Mutations in a minibinder against a Planctomycetota methyltransferase

The starting design is a helical minibinder of 73 residues, modelled against methylated-DNA--[protein]-cysteine S-methyltransferase from Planctomycetota. It lays its second helix across helical and loop segments of the target, with further contacts from its third helix and the loop between the two. All structures and binding outcomes described here are computed, and none rests on an affinity measurement.

Target sequence: MGSVMDHQYNLFKTHWGWFGLLGNDRGLIRTCLPVAHKEAVHSRMLSDFPSAEQSKKAFSALQKAIEDYYKGHPVDFRDVAVCPDGFSEFRRTISTALKTISYGKTVSYTQLAVLAGSPKAARAIGTVMAQNPLPLIIPCHRVIKADGTPGLFSTAGGIGTKIRMLELEKSI

Starting design: MSEKDKELLKKMGEIAEKYENEEVRIYMRLTVIYLERGELDDAKKLKKELVEKFPGEDFEEFEKVVEEFISNQ

Here is the predicted structure of the unmutated complex.
């Protein structure tokens, strides 16, 4: 029973480069943080969804909010719908906890583990965060090491992008 | 941190675990983290958000303990 899902995507330019969004009627599936080359974003959005259709209309309000974020405006993404398909229960819990961390605020990896109700799971959390399909919307960049340093960041741009996002939010 | 402060923080955590709604528990745990860090204004904002977002839940016990902690600071 593998139904065809109507997937939509859009690519748009932010102050930091090209951003990608992919989703369906249940919510967002993937984001791509800004990079210079539009074609790299396009490839990333469609890698597992070759039938996805571009739609500027489907994401217009979210696109505007994201553009504003990269201009340095505080934006709250907590109520943005995320497609739950394919999330383990652990990833869902971590993602829910991450979404409570507001613009300009951070927690440590250990604090995130406590938030998620799994206080001994800091290593497993690192894995979940490295595989975050929705950076920015699920704000993995807001998790830092206990000593206040940013730690690793596995999305495109790596730790440099994380530092830049934390500086934009004035959290470091 | 006084022993009373530690007792109140522990009590808040115990109260949070009584709630069935996972997101409620997460908000309550984050409130405790902000209080523990001395970030009282952030804790107050988050508590207000919790109450507004989940109007069907009864937060009276939690709010009293939070207010007692804050009043001692």
């Amino acid at each position: 029973m593998g139904s065809v899902m109507d997937h939509q995507y859009n690519l748009f330019k932010t102050h930091w480069g090209w951003f990608g969004l992919l989703g369906n009627d249940r919510g967002l599936i993937r984001t791509c943080l800004p990079v210079a080359h539009k074609e790299a974003v396009h490839s990333r959005m469609l890698s597992d969804f070759p039938s996805a259709e571009q739609s500027k209309k489907a994401f217009s309000a979210l696109q505007k909010a994201i553009e504003d974020y990269y201009k340095g405006h505080p934006v709250d993404f907590r109520d943005v719908a995320v497609c739950p398909d394919g999330f383990s229960e652990f990833r869902r819990t971590i993602s829910t906890a991450l979404k409570t961390i507001s613009y300009g605020k951070t927690v440590s990896y250990t604090q995130l583990a406590v938030l998620a109700g799994s206080p001994k799971a800091a290593r497993a959390i690192g894995t979940v965060m490295a595989q975050n399909p929705l950076p920015l919307i699920i704000p993995c960049h807001r998790v830092i090491k206990a000593d206040g340093t940013p730690g690793l960041f596995s999305t495109a741009g790596g730790i440099g992008t994380k530092i830049r996002m934390l500086e934009l939010e004035k959290s470091i | 941190m006084s022993e009373k402060d530690k007792e109140l923080l522990k009590k808040m955590g115990e109260i949070a675990e009584k709630y069935e709604n996972e997101e409620v528990r997460i908000y309550m745990r984050l409130t405790v983290i902000y209080l523990e860090r001395g970030e009282l204004d952030d804790a107050k904002k988050l508590k207000k958000e919790l109450v507004e977002k989940f109007p069907g839940e009864d937060f009276e016990e939690f709010e009293k303990v939070v207010e007692e902690f804050i009043s001692n600071q």

On the binder's second helix, Glu23, Ile26, Tyr27, Leu30 and Ile33 cover a patch formed by the target's Thr96, Ala97, Thr100, Gln111 and Leu115. Binder Arg29 rests on Leu115 and hydrogen bonds to its backbone, while binder Arg37 hydrogen bonds to Gln111 and the backbone of Thr106. Around this center, the binder's Glu22 forms a salt bridge with target Arg92, its Glu39 and Asp42 with Lys105, its Glu49 with Arg78, and its Lys53 with Asp79. Each mutant is built on the running best, initially this design, and mutated positions always belong to the binder.

Relative to the starting design, the mutant combining Glu39 to Asp and Glu49 to Asp is predicted to bind worse. Both mutations keep the charge and shorten the side chain. Asp49 still pairs with target Arg78, but Asp39, in the loop, loses the salt bridge to target Lys105, and binder Arg37 no longer lies near that lysine. Lost reach at position 39 is the likelier cause, although the pair does not isolate it. Neither mutation is kept.

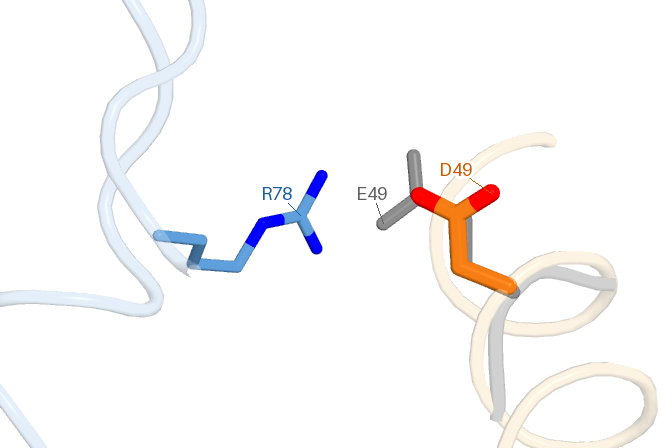
Glu49 to Asp beside target Arg78, with the old side chain in gray, the new one in orange and the target's residues in blue. Throughout, dashed lines are the polar contacts of just the one model drawn; the description keeps to bonds found in a majority of the models.

The Ile33 to Val variant is expected to gain affinity for the target. Isoleucine at this second-helix position touches target Gln111 and Leu115, whereas valine, one carbon smaller, touches only Gln111. The contacts do not explain the gain, though a smaller nonpolar group may let the helix settle more comfortably. Val33 enters the running best.

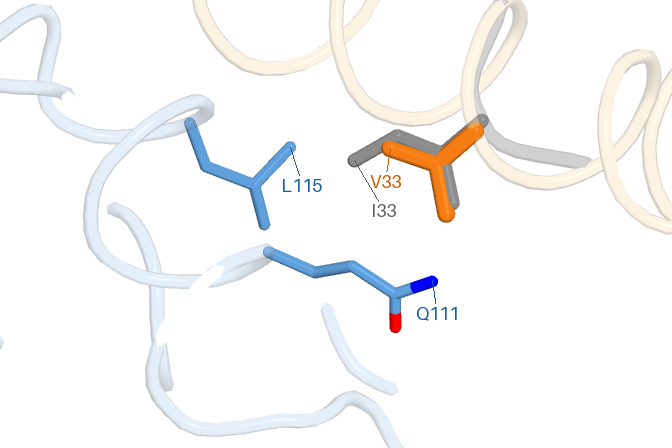
Ile33 to Val, with target Gln111 and Leu115.

Taken together, Glu22 to Asn and Ile26 to Ser appear to disfavor binding strongly in the prediction, and the mutant has no reliable placement on the target. Glu22 pairs with target Arg92 and hydrogen bonds to Thr93, while Ile26 covers Thr96, Ala97 and Thr100. Asparagine removes the charge, and serine removes most of a central nonpolar surface. Either could account for the loss, and both are dropped.

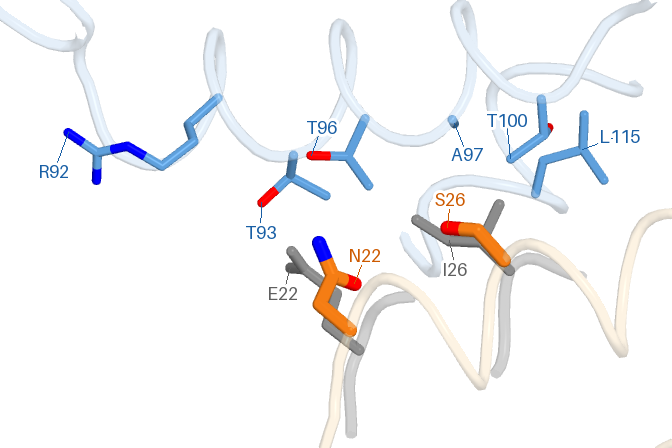
Ile26 to Ser and Glu22 to Asn, with target Arg92, Thr93, Thr96, Ala97, Thr100 and Leu115.

The Glu39 to Gln mutant is predicted to bind far less avidly than the running best. Glutamine has the length of glutamate without its charge, and the salt bridge to target Lys105 disappears. Binder Tyr34 and Arg37 also move away from Lys105, and binder Glu23 leaves Thr96. With the aspartate result, this suggests that both charge and reach at position 39 help seat the binder at this stage. Glu39 stays.

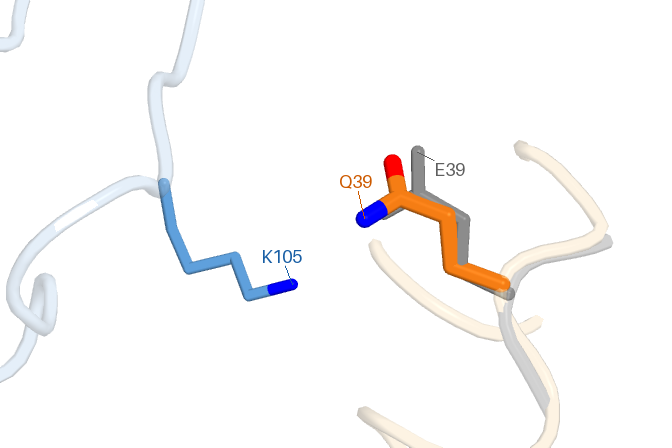
Glu39 to Gln, with target Lys105.

The binder is next altered by Val33 to Gln. Its predicted grip on the target is greatly loosened, and no dependable binding arrangement emerges. Valine lies against target Gln111, close to Leu115. A longer side chain ending in a polar amide probably fits poorly in a space that accepts isoleucine and favors valine. Val33 is retained.

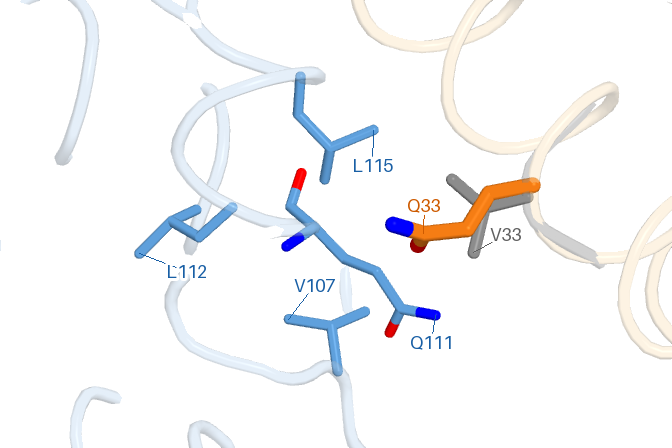
Val33 to Gln, laid onto the earlier design's pose, with target Val107, Gln111, Leu112 and Leu115.

The combination of Glu22 to Pro and Val33 to Asn greatly weakens the modelled interaction, leaving the binder's position uncertain. Proline cannot reproduce the glutamate's bonds to target Arg92 and Thr93, and it restricts the backbone of the second helix. Asparagine again sets a polar amide where valine meets target Gln111. Their effects cannot be separated, and neither is carried forward.

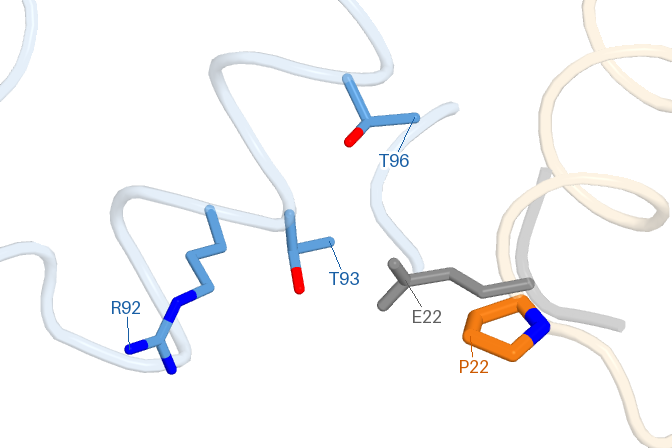
Glu22 to Pro, with target Arg92, Thr93 and Thr96.

Relative to the running best, Leu30 to Pro with Glu49 to Tyr is predicted to bind much worse, and the complex cannot be modelled with confidence. Leu30 spans target Thr100 and Leu115 from the middle of the second helix, where proline would both shrink the contact and break a backbone hydrogen bond. Tyrosine removes the charge that pairs with target Arg78. The proline is the more obvious suspect, but it is not tested alone. Both are discarded.

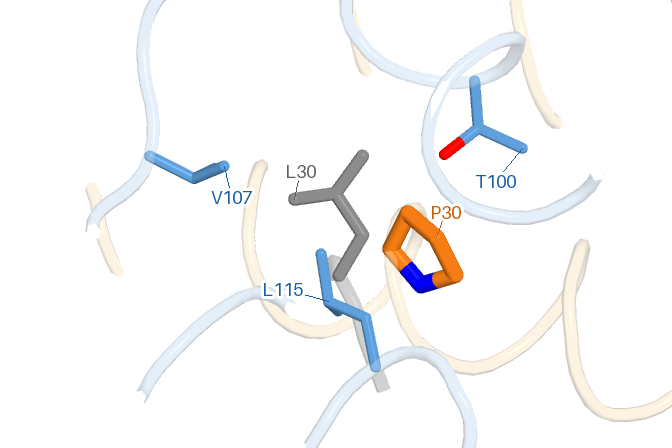
Leu30 to Pro, with target Thr100, Val107 and Leu115.

The Tyr27 to Phe variant is computed to gain affinity. The ring still lies against target Thr100, and neighboring binder Ile26 now reaches Leu115 as well. The tyrosine hydroxyl has no steady hydrogen bond to the target, so removing it may spare the cost of burying a polar group and allow closer packing. Phe27 joins Val33 in the running best.

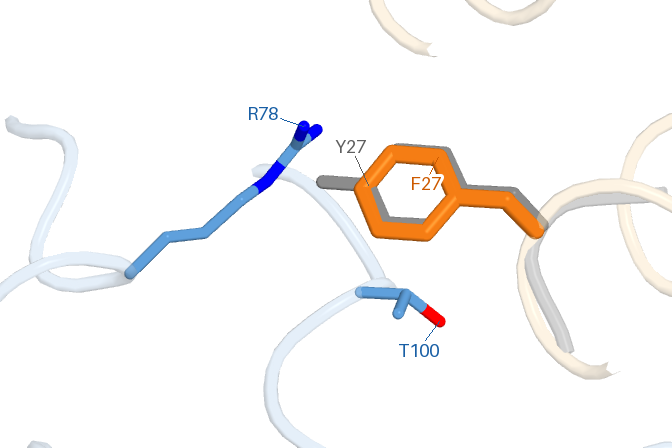
Tyr27 to Phe, with target Arg78 and Thr100.

As a pair, Arg29 to His and Glu39 to Tyr appear to disfavor binding sharply, with the prediction giving no trustworthy complex. Arg29 both rests on target Leu115 and hydrogen bonds to its backbone, and histidine is probably too short to do the same. Glu39 by now only grazes target Lys105, but its earlier sensitivity means that the tyrosine may share responsibility. The running best is unchanged.

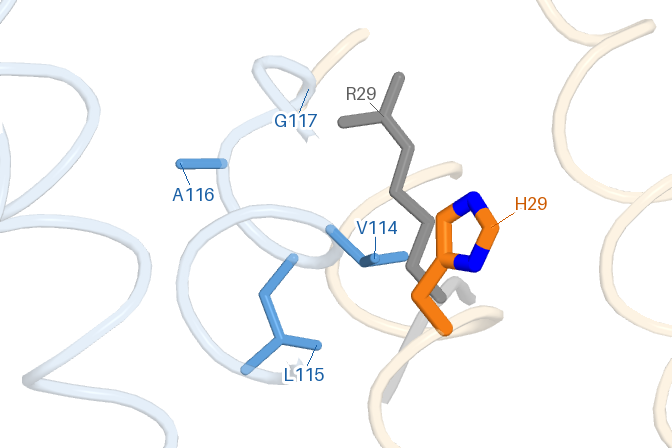
Arg29 to His, with target Val114, Leu115, Ala116 and Gly117.

The mutant carrying Val33 to Gln and Asp42 to Tyr is expected to bind far less avidly than the running best, and it finds no well-defined position on the target. Asp42, on the third helix, lies against target Lys105 and forms a salt bridge that tyrosine cannot make. However, Gln33 alone is enough for a similar loss in the earlier design, so this mutant says little about position 42. Neither mutation is kept.

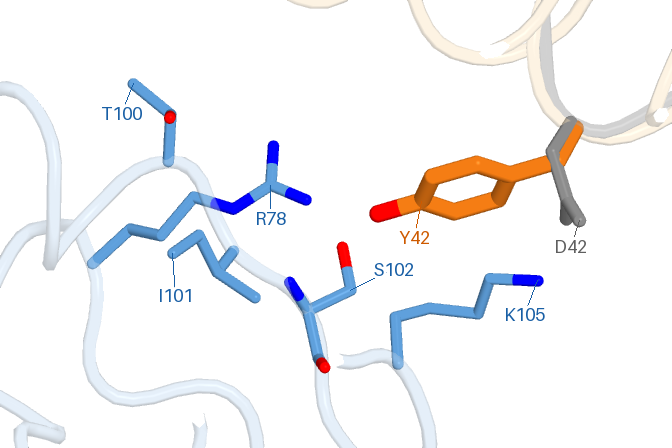
Asp42 to Tyr, laid onto the earlier design's pose, with target Arg78, Thr100, Ile101, Ser102 and Lys105.

The binder is then altered by Glu22 to Lys and Leu46 to Lys. Its predicted grip is greatly tightened. Lys22 trades the salt bridge with target Arg92 for one with Glu89, while keeping the hydrogen bond and packing against Thr93. On the third helix, Leu46 has no lasting target contact, whereas Lys46 hydrogen bonds to Ser102 and the backbone of Thr100. These bonds plausibly outweigh its closeness to the like-charged target Arg78. The gain cannot be assigned to either lysine alone, and both enter the running best.

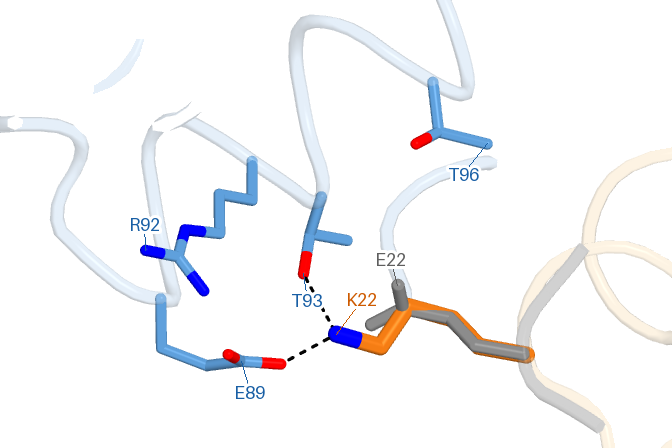
Glu22 to Lys, with target Glu89, Arg92, Thr93 and Thr96.

Glu23 to Asp greatly weakens the predicted interaction with the target. Glutamate at this second-helix position lies against target Thr96, which the shorter aspartate only brushes. Binder Ile26 also loses Leu115, and a salt bridge gained between binder Lys53 and target Asp79 does not compensate. Because the charge is unchanged, the loss probably reflects the missing methylene and a shift in how the helix sits. Glu23 stays.

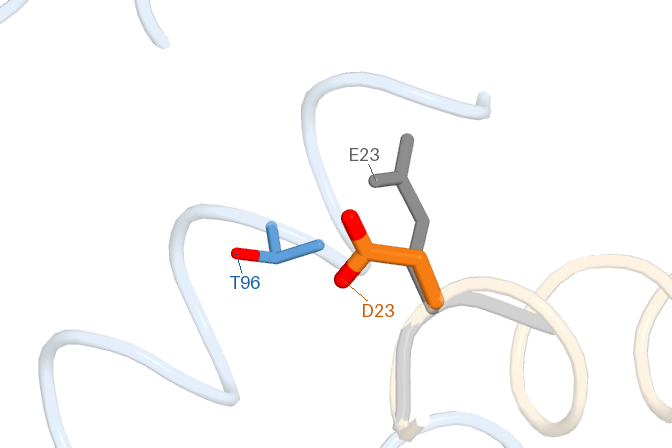
Glu23 to Asp, with target Thr96.

Relative to the running best, Arg29 to Leu is predicted to bind much worse, and the binder's placement becomes unreliable. Leucine could offer nonpolar surface to target Leu115, but its side chain cannot hydrogen bond to that residue's backbone. This single mutation shows that position 29 matters in itself and, like the histidine mutant, suggests a need for a long hydrogen-bond donor. Arg29 is retained.

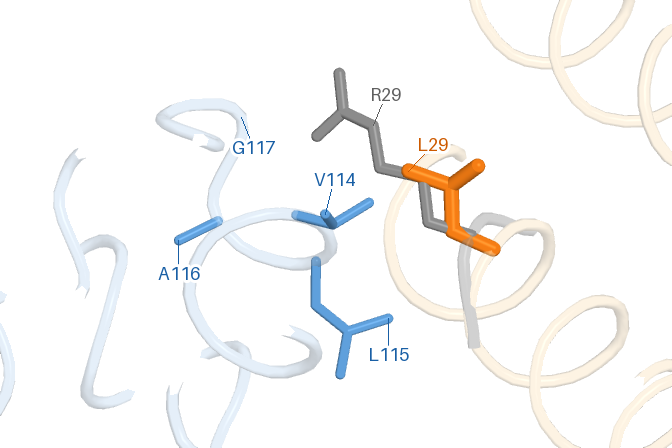
Arg29 to Leu, with target Val114, Leu115, Ala116 and Gly117.

The Val33 to Pro variant is expected to lose much of its affinity, and no convincing complex is obtained. Proline is close to valine in size, but it lacks the backbone hydrogen that a helix needs. It probably distorts the second helix where valine meets target Gln111, so small size alone does not seem sufficient here. The mutation is dropped.

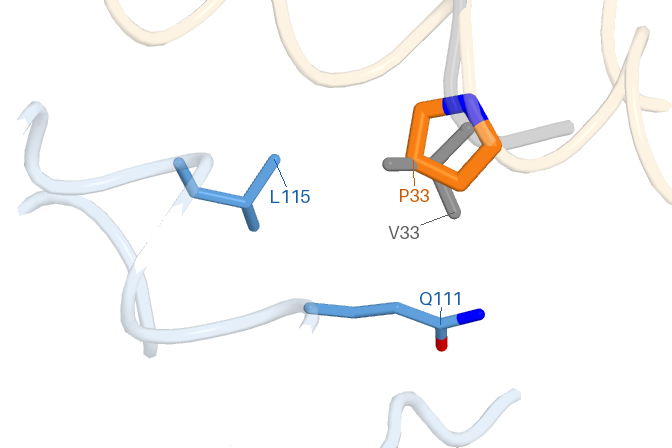
Val33 to Pro, laid onto the earlier design's pose, with target Gln111 and Leu115.

Taken on its own, Lys53 to Arg appears roughly neutral for predicted binding. Lysine at this third-helix position only skims target Arg78 and Asp79. Arginine forms a salt bridge with Asp79 but also brings its positive charge near Arg78, and the two effects may cancel. The running best keeps Lys53.

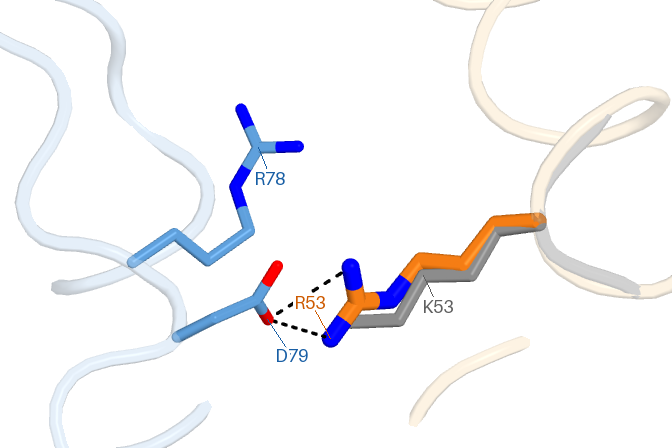
Lys53 to Arg, with target Arg78 and Asp79.

The mutant combining Lys22 to Leu and Lys53 to Trp should, by prediction, bind less avidly than the running best. Leu22 still touches target Thr93 but loses both the hydrogen bond to it and the salt bridge to Glu89. Trp53 rests on target Arg78, which no longer pairs with binder Glu49 or lies near binder Lys46. Added nonpolar contact seems a poor exchange for these polar bonds, although neither mutation is isolated. Both are discarded.

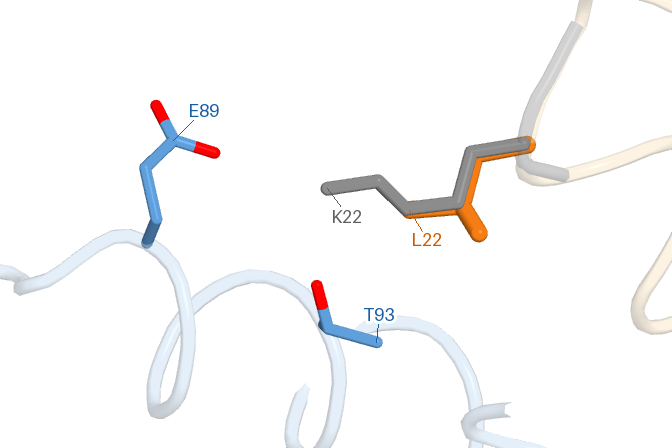
Lys22 to Leu, with target Glu89 and Thr93.

The binder is altered by Thr31 to Val. Its modelled grip on the target stays about as it was. The mutation swaps a hydroxyl for a methyl group on the second helix, and neither residue makes lasting contact with the target, which fits the lack of effect. Thr31 remains.

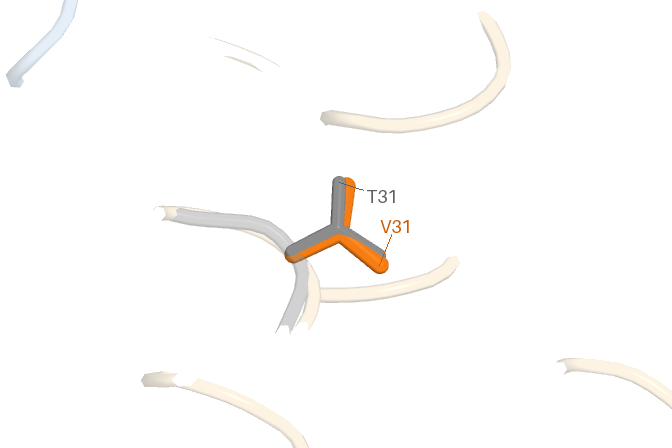
Thr31 to Val, with no target residue close enough to be drawn.

Gly13 to Met leaves the predicted interaction essentially alone. Glycine, on the first helix, has no stable contact with the target, and methionine reaches only the edge of target Val114. So marginal a contact probably adds little, and the mutation is not carried forward.

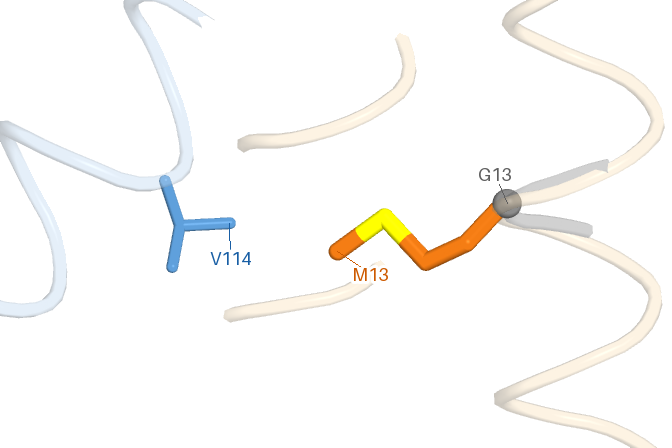
Gly13 to Met, with target Val114.

The best design overall carries Glu22 to Lys, Tyr27 to Phe, Ile33 to Val and Leu46 to Lys. It is predicted to bind far better than the starting design, and its interface is modelled with confidence.

Final design: MSEKDKELLKKMGEIAEKYENKEVRIFMRLTVVYLERGELDDAKKKKKELVEKFPGEDFEEFEKVVEEFISNQ

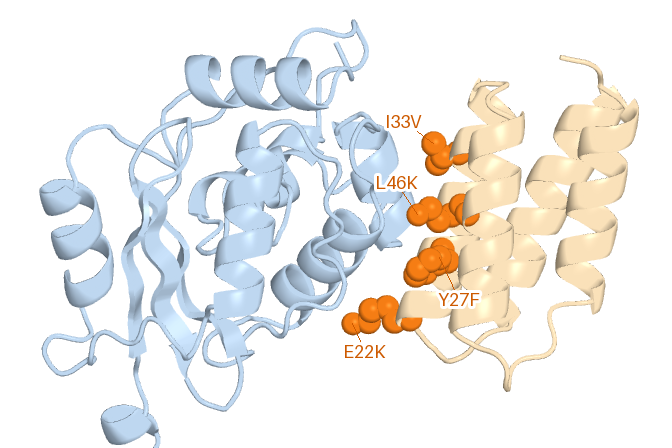
The whole final complex, with the target in pale blue, the binder in pale orange and the side chains that differ from the start as orange spheres.

The predictions favor an intact second helix with a nonpolar face against the target's Thr96, Ala97, Thr100, Gln111 and Leu115. Binder Ile26 and Leu30 form its center, though each is replaced only alongside another mutation. Phenylalanine is preferred to tyrosine at position 27, and compact, nonpolar valine is the best residue tried at 33. Beside this face, the predictions favor the length of glutamate at 23, against Thr96, and arginine at 29, reaching the backbone of Leu115.

At the rim, they favor lysines at binder positions 22 and 46 as a pair, the first meeting target Glu89 and Thr93 and the second Ser102 and the Thr100 backbone. The best design also keeps Arg37 bonded to target Thr106 and Gln111, and acidic residues at 42 and 49 opposite Lys105 and Arg78. Glu39 is worth retaining, even though its salt bridge fades in later designs. The substitutions tried singly at 13, 31 and 53 make little difference. The predictions argue against proline in the second helix, a polar amide at 33, a shorter side chain at 23, loss of the hydrogen-bond donor at 29 and removal of the charge at 39.